A tryptophan lies on a strand of the target, a DUF3168 domain-containing protein from Streptosporangiaceae, in a site that mixes hydrophobic side chains with arginines and glutamates. The starting design against it is a 93-residue minibinder. Every structure and every effect on binding described here comes from computation rather than experiment.

Target sequence: MSALWPVQKAVYARLAGDAQLTALVSGVYDEVPESVPADRPYVAFAEITEKDISSHDRRTFEVLVVLNVWSAYRGFAEGAEVLTHLDRVLHRAPLAVEGWELISIARIADGVRRVNDPNLRQGQARYRVWVQEQR

Starting binder: HRRALRRALRRLARAARRAKRAGHIGTILEHYAEQGFDPDDPDDLEDLADDLEDVWEFYYRRYPSARERRGLGPDSRFARELRRLRRALRRAQ

This is the structural model for those sequences.
Amino acid sequence: MSALWPVQKAVYARLAGDAQLTALVSGVYDEVPESVPADRPYVAFAEITEKDISSHDRRTFEVLVVLNVWSAYRGFAEGAEVLTHLDRVLHRAPLAVEGWELISIARIADGVRRVNDPNLRQGQARYRVWVQEQR
Amino acid sequence: HRRALRRALRRLARAARRAKRAGHIGTILEHYAEQGFDPDDPDDLEDLADDLEDVWEFYYRRYPSARERRGLGPDSRFARELRRLRRALRRAQ
């Protein structure tokens, strides 16, 4: 039994339900639309993976969620601001993961960087989620 | 401050190994070692302490059996060593 989709849904629900974040970004996407508004940054799921960390009679998974922030602001400030809001909404927050019991979610890395397109900056945050099967 | 933190971490690791029936605490410590955890970095230790506290609270609240409570209760060796690491981290700042 995989936790990948329930965890992605739970992360999306937290992000899409936060008024400050949704006022700041044009969207939170799994599949980024062919065109997005140029006047606001957006968040996209870049990668989701799971690793079995069970040690006893209960299945326990570590799910890594990677989020990209795409910003057309010339500088790192906009991407960094969005990353701060992602952290406020997600870091060690309660997460309703359908079919699973949440142990925790935590940011394990973040950063902003330049990419090949000089008009864009990329923010990236990596979140680790631990979930355990329900009894 | 670094020696105090190393001693606190060593004591916590021993307490975690002794509390094997307390679920996945030992597995979490092994996972940190695999991910390049730096035991000399106070920020890495703070993250570990936060994670262990989340795991401890999860098991303490959900497994109230007498044996599990004795291993993870507020007066347990694991809980005491986690609090000691927290204090050492505060002093290192």
């Amino acid at each position: 039994m995989s936790a990948l989709w329930p965890v992605q849904k739970a992360v999306y629900a937290r992000l899409a339900g936060d008024a400050q974040l949704t006022a700041l970004v044009s969207g939170v996407y799994d599949e980024v639309p062919e065109s997005v508004p140029a006047d606001r940054p957006y968040v996209a799921f870049a990668e989701i993976t799971e690793k079995d960390i069970s040690s006893h009679d209960r299945r326990t998974f570590e799910v890594l969620v990677v989020l990209n922030v795409w910003s057309a602001y010339r500088g790192f400030a906009e991407g960094a601001e969005v990353l701060t809001h992602l952290d406020r909404v997600l870091h060690r927050a309660p997460l309703a993961v359908e079919g699973w019991e949440l142990i925790s979610i935590a940011r394990i890395a973040d950063g902003v960087r330049r990419v090949n397109d000089p008009n864009l900056r990329q923010g990236q945050a990596r979140y680790r989620v631990w979930v355990q099967e329900q009894r | 401050h670094r020696r105090a933190l190393r001693r606190a971490l060593r004591r916590l690791a021993r307490a975690a190994r002794r509390a094997k029936r307390a679920g996945h605490i030992g597995t979490i410590l092994e996972h940190y070692a695999e991910q390049g955890f730096d035991p000399d970095d106070p920020d890495d230790l703070e993250d570990l302490a936060d994670d262990l506290e989340d795991v401890w609270e999860f098991y303490y609240r959900r497994y109230p059996s007498a044996r599990e409570r004795r291993g993870l209760g507020p007066d347990s060796r694991f809980a005491r060593e986690l609090r000691r690491l927290r204090r050492a981290l505060r002093r290192a700042q």

The binder's second helix sets T27 against target I53, I28 against target W130 and E34 beside target K51. On its third helix, D50, D51 and D54 pair with target R92, V55 touches W130, and F58 rests on the target strand from E101 to I103. Each round alters the parent, meaning the best design so far.

In the first round, our model estimates that Q35→N/F58→L/R62→K sharply diminishes binding. The variant has no reliable docked structure. In the parent, Q35 has no steady partner, F58 covers target E101, L102, I103 and Q132, and R62 forms a salt bridge with E101. Leucine and lysine keep hydrophobicity and charge, but may not replace a broad ring and a forked guanidinium group.

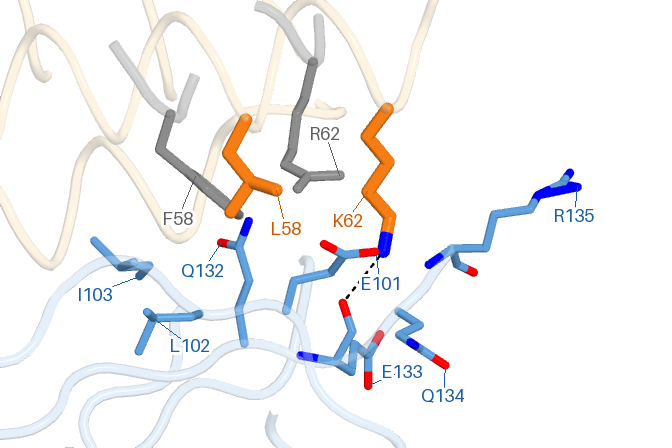
F58→L/R62→K near target E101, L102, I103 and Q132, with old side chains gray, new ones orange and target residues blue. Throughout, dashed lines are the polar contacts of just the one model drawn; only those that persist from model to model count as bonds in the text.

Carrying D50→E/D51→N, the modelled complex appears far less stable than the parent's. Its arrangement becomes uncertain. Both aspartates pair with target R92, and D51 also reaches target R128 and W130. Lengthening one acid and neutralizing the other plausibly disrupts this charged cluster.

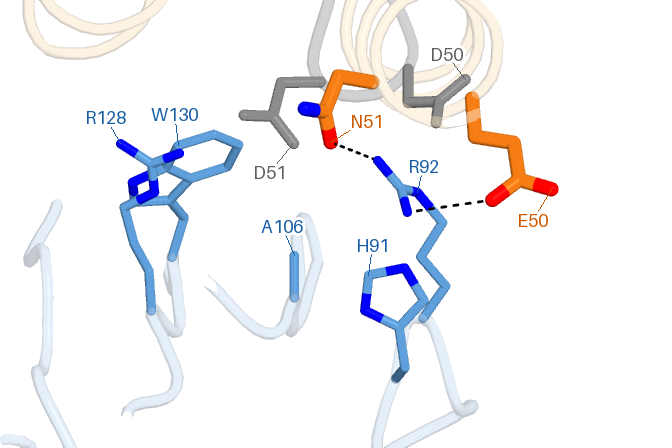
D50→E/D51→N near target R92, R128 and W130.

The L29→V/Y32→R/F58→Y mutant honestly looks like a large improvement in the prediction. Position 29 has no steady target contact either way. Y32 only grazed target R128, whereas R32 lies against target W130, and arginine often stacks well on aromatic rings. Y58 still covers target E101 to I103 and adds hydrogen bonds to E101 and Q132.

Elsewhere, binder I28, H31 and Q35 gain contacts with target T60, I53 and E62, respectively, while Y63 stops packing against target R58. The credit cannot be divided, and all three substitutions pass into the new parent.

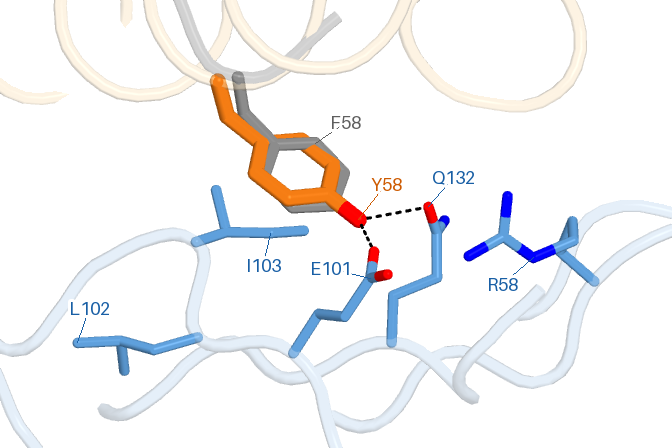
F58→Y near target E101, L102, I103 and Q132.

Computationally, the binder carrying H31→R/D54→Q/Y59→R binds very unfavorably compared with this parent. No dependable placement emerges. H31 fits among target K51, I53 and E62, D54 bonds to target R92 and S104, and Y59 hydrogen-bonds to target Q132. Removing an acid and adding two arginines probably suits this arginine-rich surface poorly.

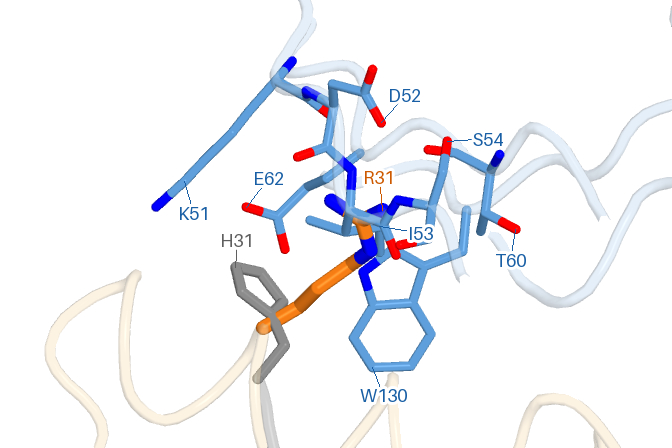
H31→R, laid onto the parent's pose, near target K51, I53 and E62.

With H24→Q/R32→V/Y58→S in place, predicted binding is much weaker than the parent's. The model cannot settle on a complex. H24, in a loop, merely brushes target D57, so the likelier causes are the other two: valine has little reach toward target W130, and serine offers a hydroxyl without the ring that covers target E101 to I103.

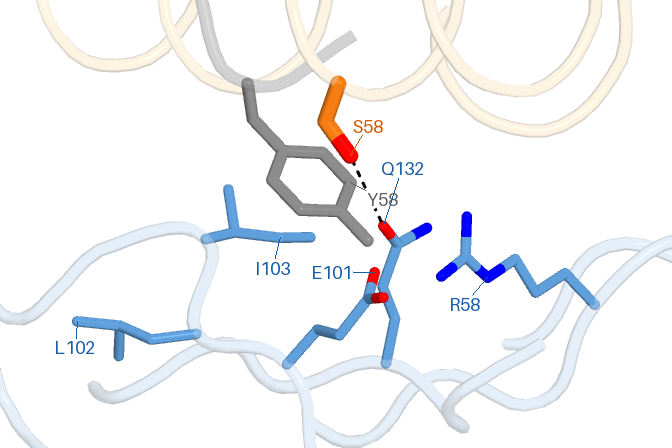
Y58→S near target E101, L102, I103 and Q132.

Our model estimates that R32→L/Y58→P greatly reduces binding. The docking is again unreliable. Leucine gives up arginine's charged tip at target W130. Proline removes the tyrosine's ring and hydrogen bonds and, lacking a backbone NH, may also distort the third helix.

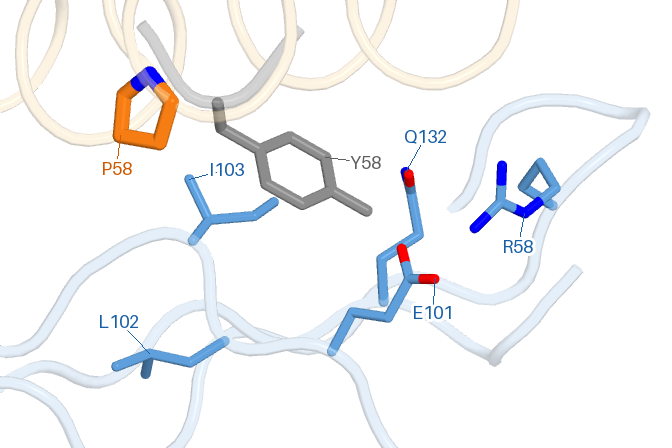
Y58→P, laid onto the parent's pose, near target E101, L102, I103 and Q132.

Carrying Y58→K/R62→K, the computed complex appears much less stable. It has no trustworthy geometry. Either lysine could in principle pair with target E101, as R62 does in the parent, but a flexible chain is probably a poor replacement for a flat ring over target L102 and I103.

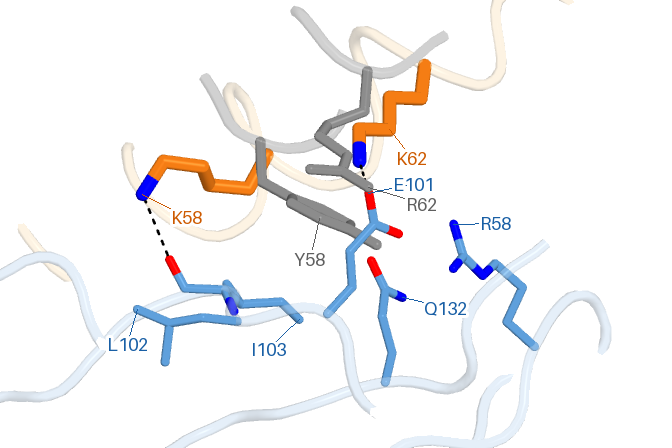
Y58→K/R62→K near target E101, L102, I103 and Q132.

The R32→M/D51→N mutant looks like a long step backward in the model. Its position on the target is unresolved. Both original residues touch target W130, and D51 also bridges target R92 and R128. Asparagine keeps aspartate's size but cannot form salt bridges, and its second appearance in a steep decline suggests that this charge matters.

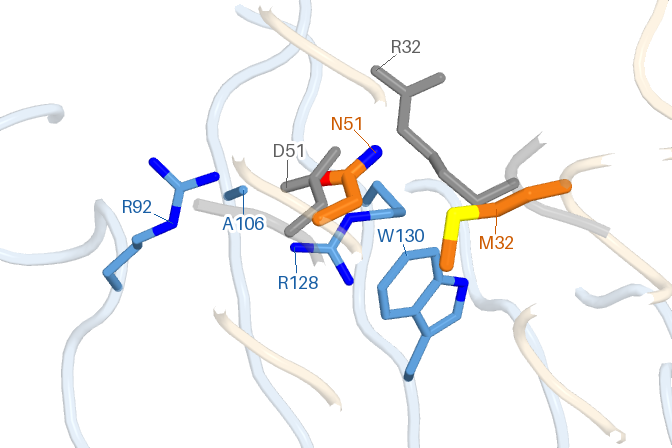
R32→M/D51→N near target R92, R128 and W130.

Computationally, the binder carrying R32→M/Y63→E binds unfavorably compared with the parent. M32 still rests on target W130. In the loop after the third helix, Y63 had hydrogen-bonded to target R58 and touched target R135, while E63 holds neither, despite its complementary charge. Since methionine permits a docked complex here, D51→N becomes the stronger suspect in the previous round.

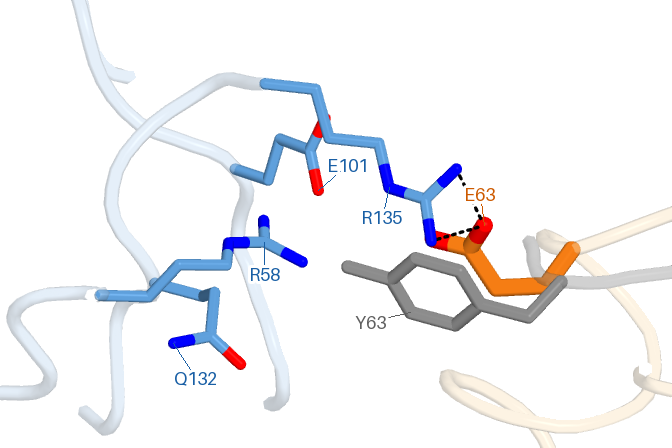
Y63→E near target R58 and R135.

With G23→N/I28→P in place, binding is predicted to be weaker. Loop position 23 has no lasting target contact in either form. I28 packed against target T60 and W130, whereas P28 engages nothing steadily. That lost packing may explain the decline, although both substitutions also restrict the backbone.

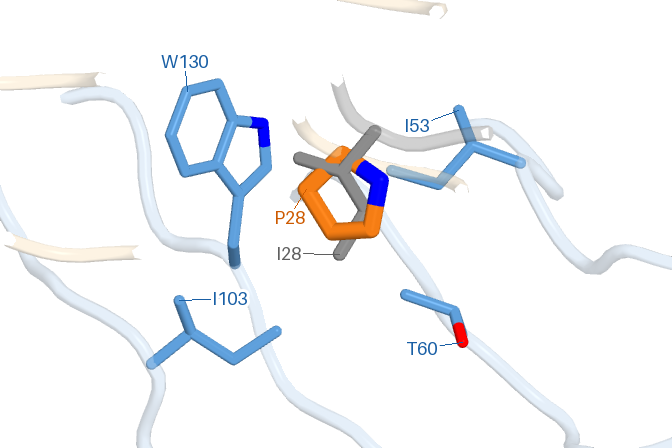
I28→P near target T60 and W130.

Our model estimates that H31→N/D50→Q severely weakens binding. No convincing complex forms. Asparagine can hydrogen-bond, but lacks the ring that H31 sets against target K51, I53 and E62. Glutamine cannot keep D50's salt bridge to target R92. Either loss could be responsible.

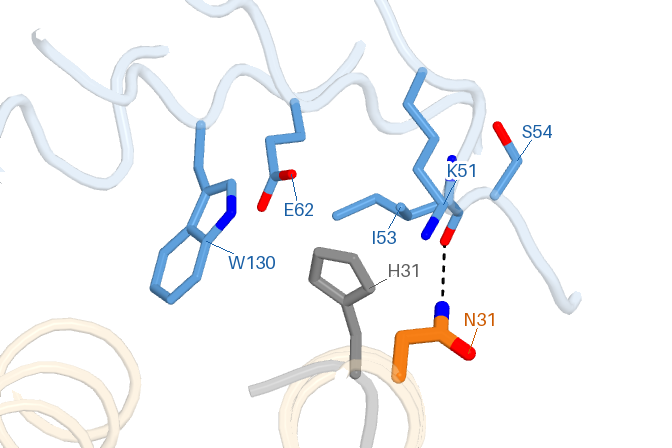
H31→N near target K51, I53 and E62.

Carrying I28→E/V55→I, the modelled complex appears more stable than the parent's. E28 trades contact with target T60 and W130 for packing on target I103 and a hydrogen bond to Q132. I55 stays on W130, where its extra carbon may fill space better.

Binder T27 gains a hydrogen bond to the backbone of target I53, while those from Y58 to target E101 and from the D47 backbone to target R92 disappear. Neither substitution is tested alone, and both are carried forward in the new parent.

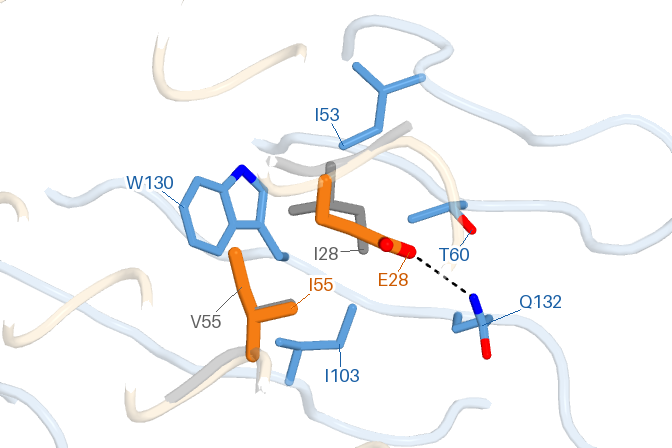
I28→E/V55→I near target T60, I103, W130 and Q132.

The H31→W/Y58→E/R62→D mutant looks far worse in the prediction. It cannot be placed with confidence. Tryptophan may be too bulky for the histidine's spot beside target E62. The two new acids remove a ring and a salt bridge, and would probably repel target E101.

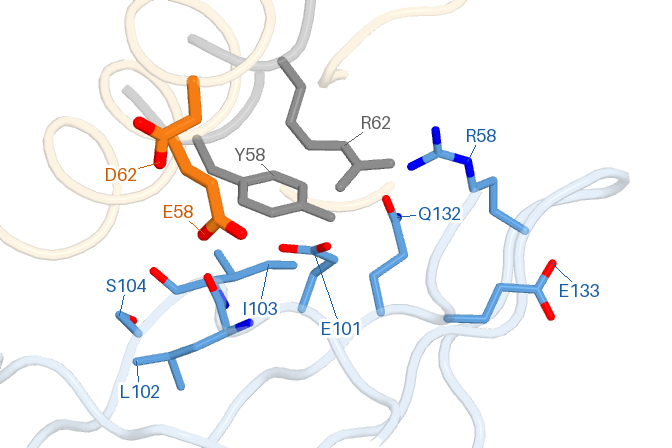
Y58→E/R62→D, laid onto the parent's pose, near target R58, E101 and I103.

Computationally, the binder carrying R32→M/D54→N/Y58→Q binds far less favorably than the parent. Its binding mode is uncertain. Methionine can reach target W130, as seen earlier, but asparagine forfeits D54's salt bridge with target R92. Glutamine could hydrogen-bond to target Q132, yet offers less packing surface than tyrosine.

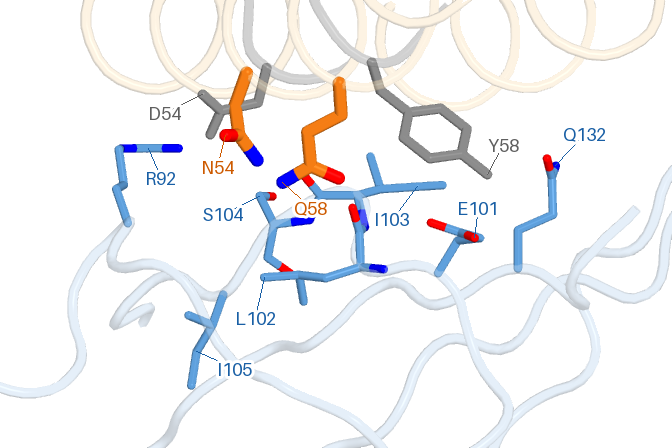
D54→N/Y58→Q, laid onto the parent's pose, near target R92, S104, I103 and Q132.

With D47→N/Y58→L in place, expected binding is much weaker. The model again finds no secure arrangement. D47 only skims target R92, so suspicion falls mainly on losing Y58's broad contact with target E101 to I103 and Q132. As in the first round, hydrophobicity alone seems insufficient there.

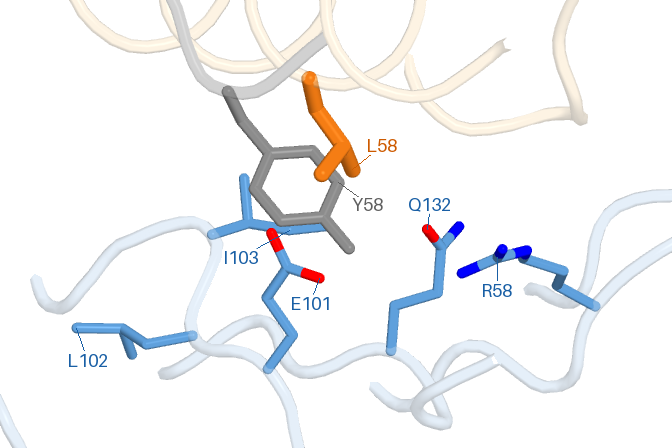
Y58→L near target E101, L102, I103 and Q132.

Our model estimates that Y58→F/Y63→R leaves binding about the same. F58 packs on the same target residues without the hydrogen bond to Q132, and R63 loses the tyrosine's bond to target R58. Binder Q35 gains a hydrogen bond to target R128, while E28 loses its own to Q132. The ring at position 58 thus seems more important than its hydroxyl. The parent is retained.

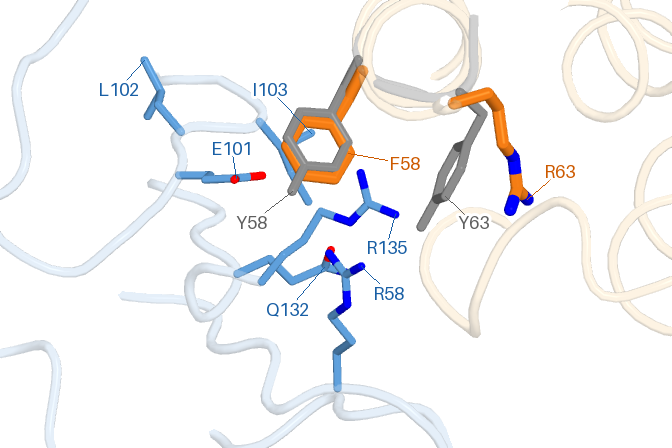
Y58→F/Y63→R near target R58, I103, Q132 and R135.

The best design overall carries I28→E/L29→V/Y32→R/V55→I/F58→Y. It is predicted to bind far better than the start, with a confidently modelled interface.

Final binder: HRRALRRALRRLARAARRAKRAGHIGTEVEHRAEQGFDPDDPDDLEDLADDLEDIWEYYYRRYPSARERRGLGPDSRFARELRRLRRALRRAQ

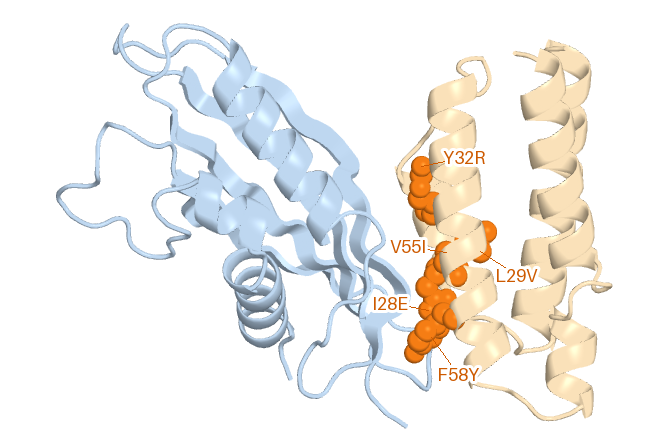
The final complex, with the target pale blue, the binder pale orange and side chains that differ from the start as orange spheres.

For this target, the predictions favor an aromatic ring at binder position 58, tyrosine or phenylalanine, over target E101 to I103. They favor aspartates at 50, 51 and 54 around target R92, with D51 also reaching R128. Target W130 is well served by binder R32 and I55, even though R32 sits near the like-charged target R128.

The preferred design also has H31 and Q35 bonding to target E62, T27 bonding to the backbone of target I53, E28 and Y59 bonding to target Q132, and R62 pairing with target E101. Binder position 63 appears more negotiable.

The predictions disfavor nonaromatic residues at 58, neutralizing the aspartate cluster, proline in the contacting helices, and replacing H31 or R62. Because substitutions always come in groups, each of these preferences is an inference, best supported where the pattern recurs, as it does at position 58.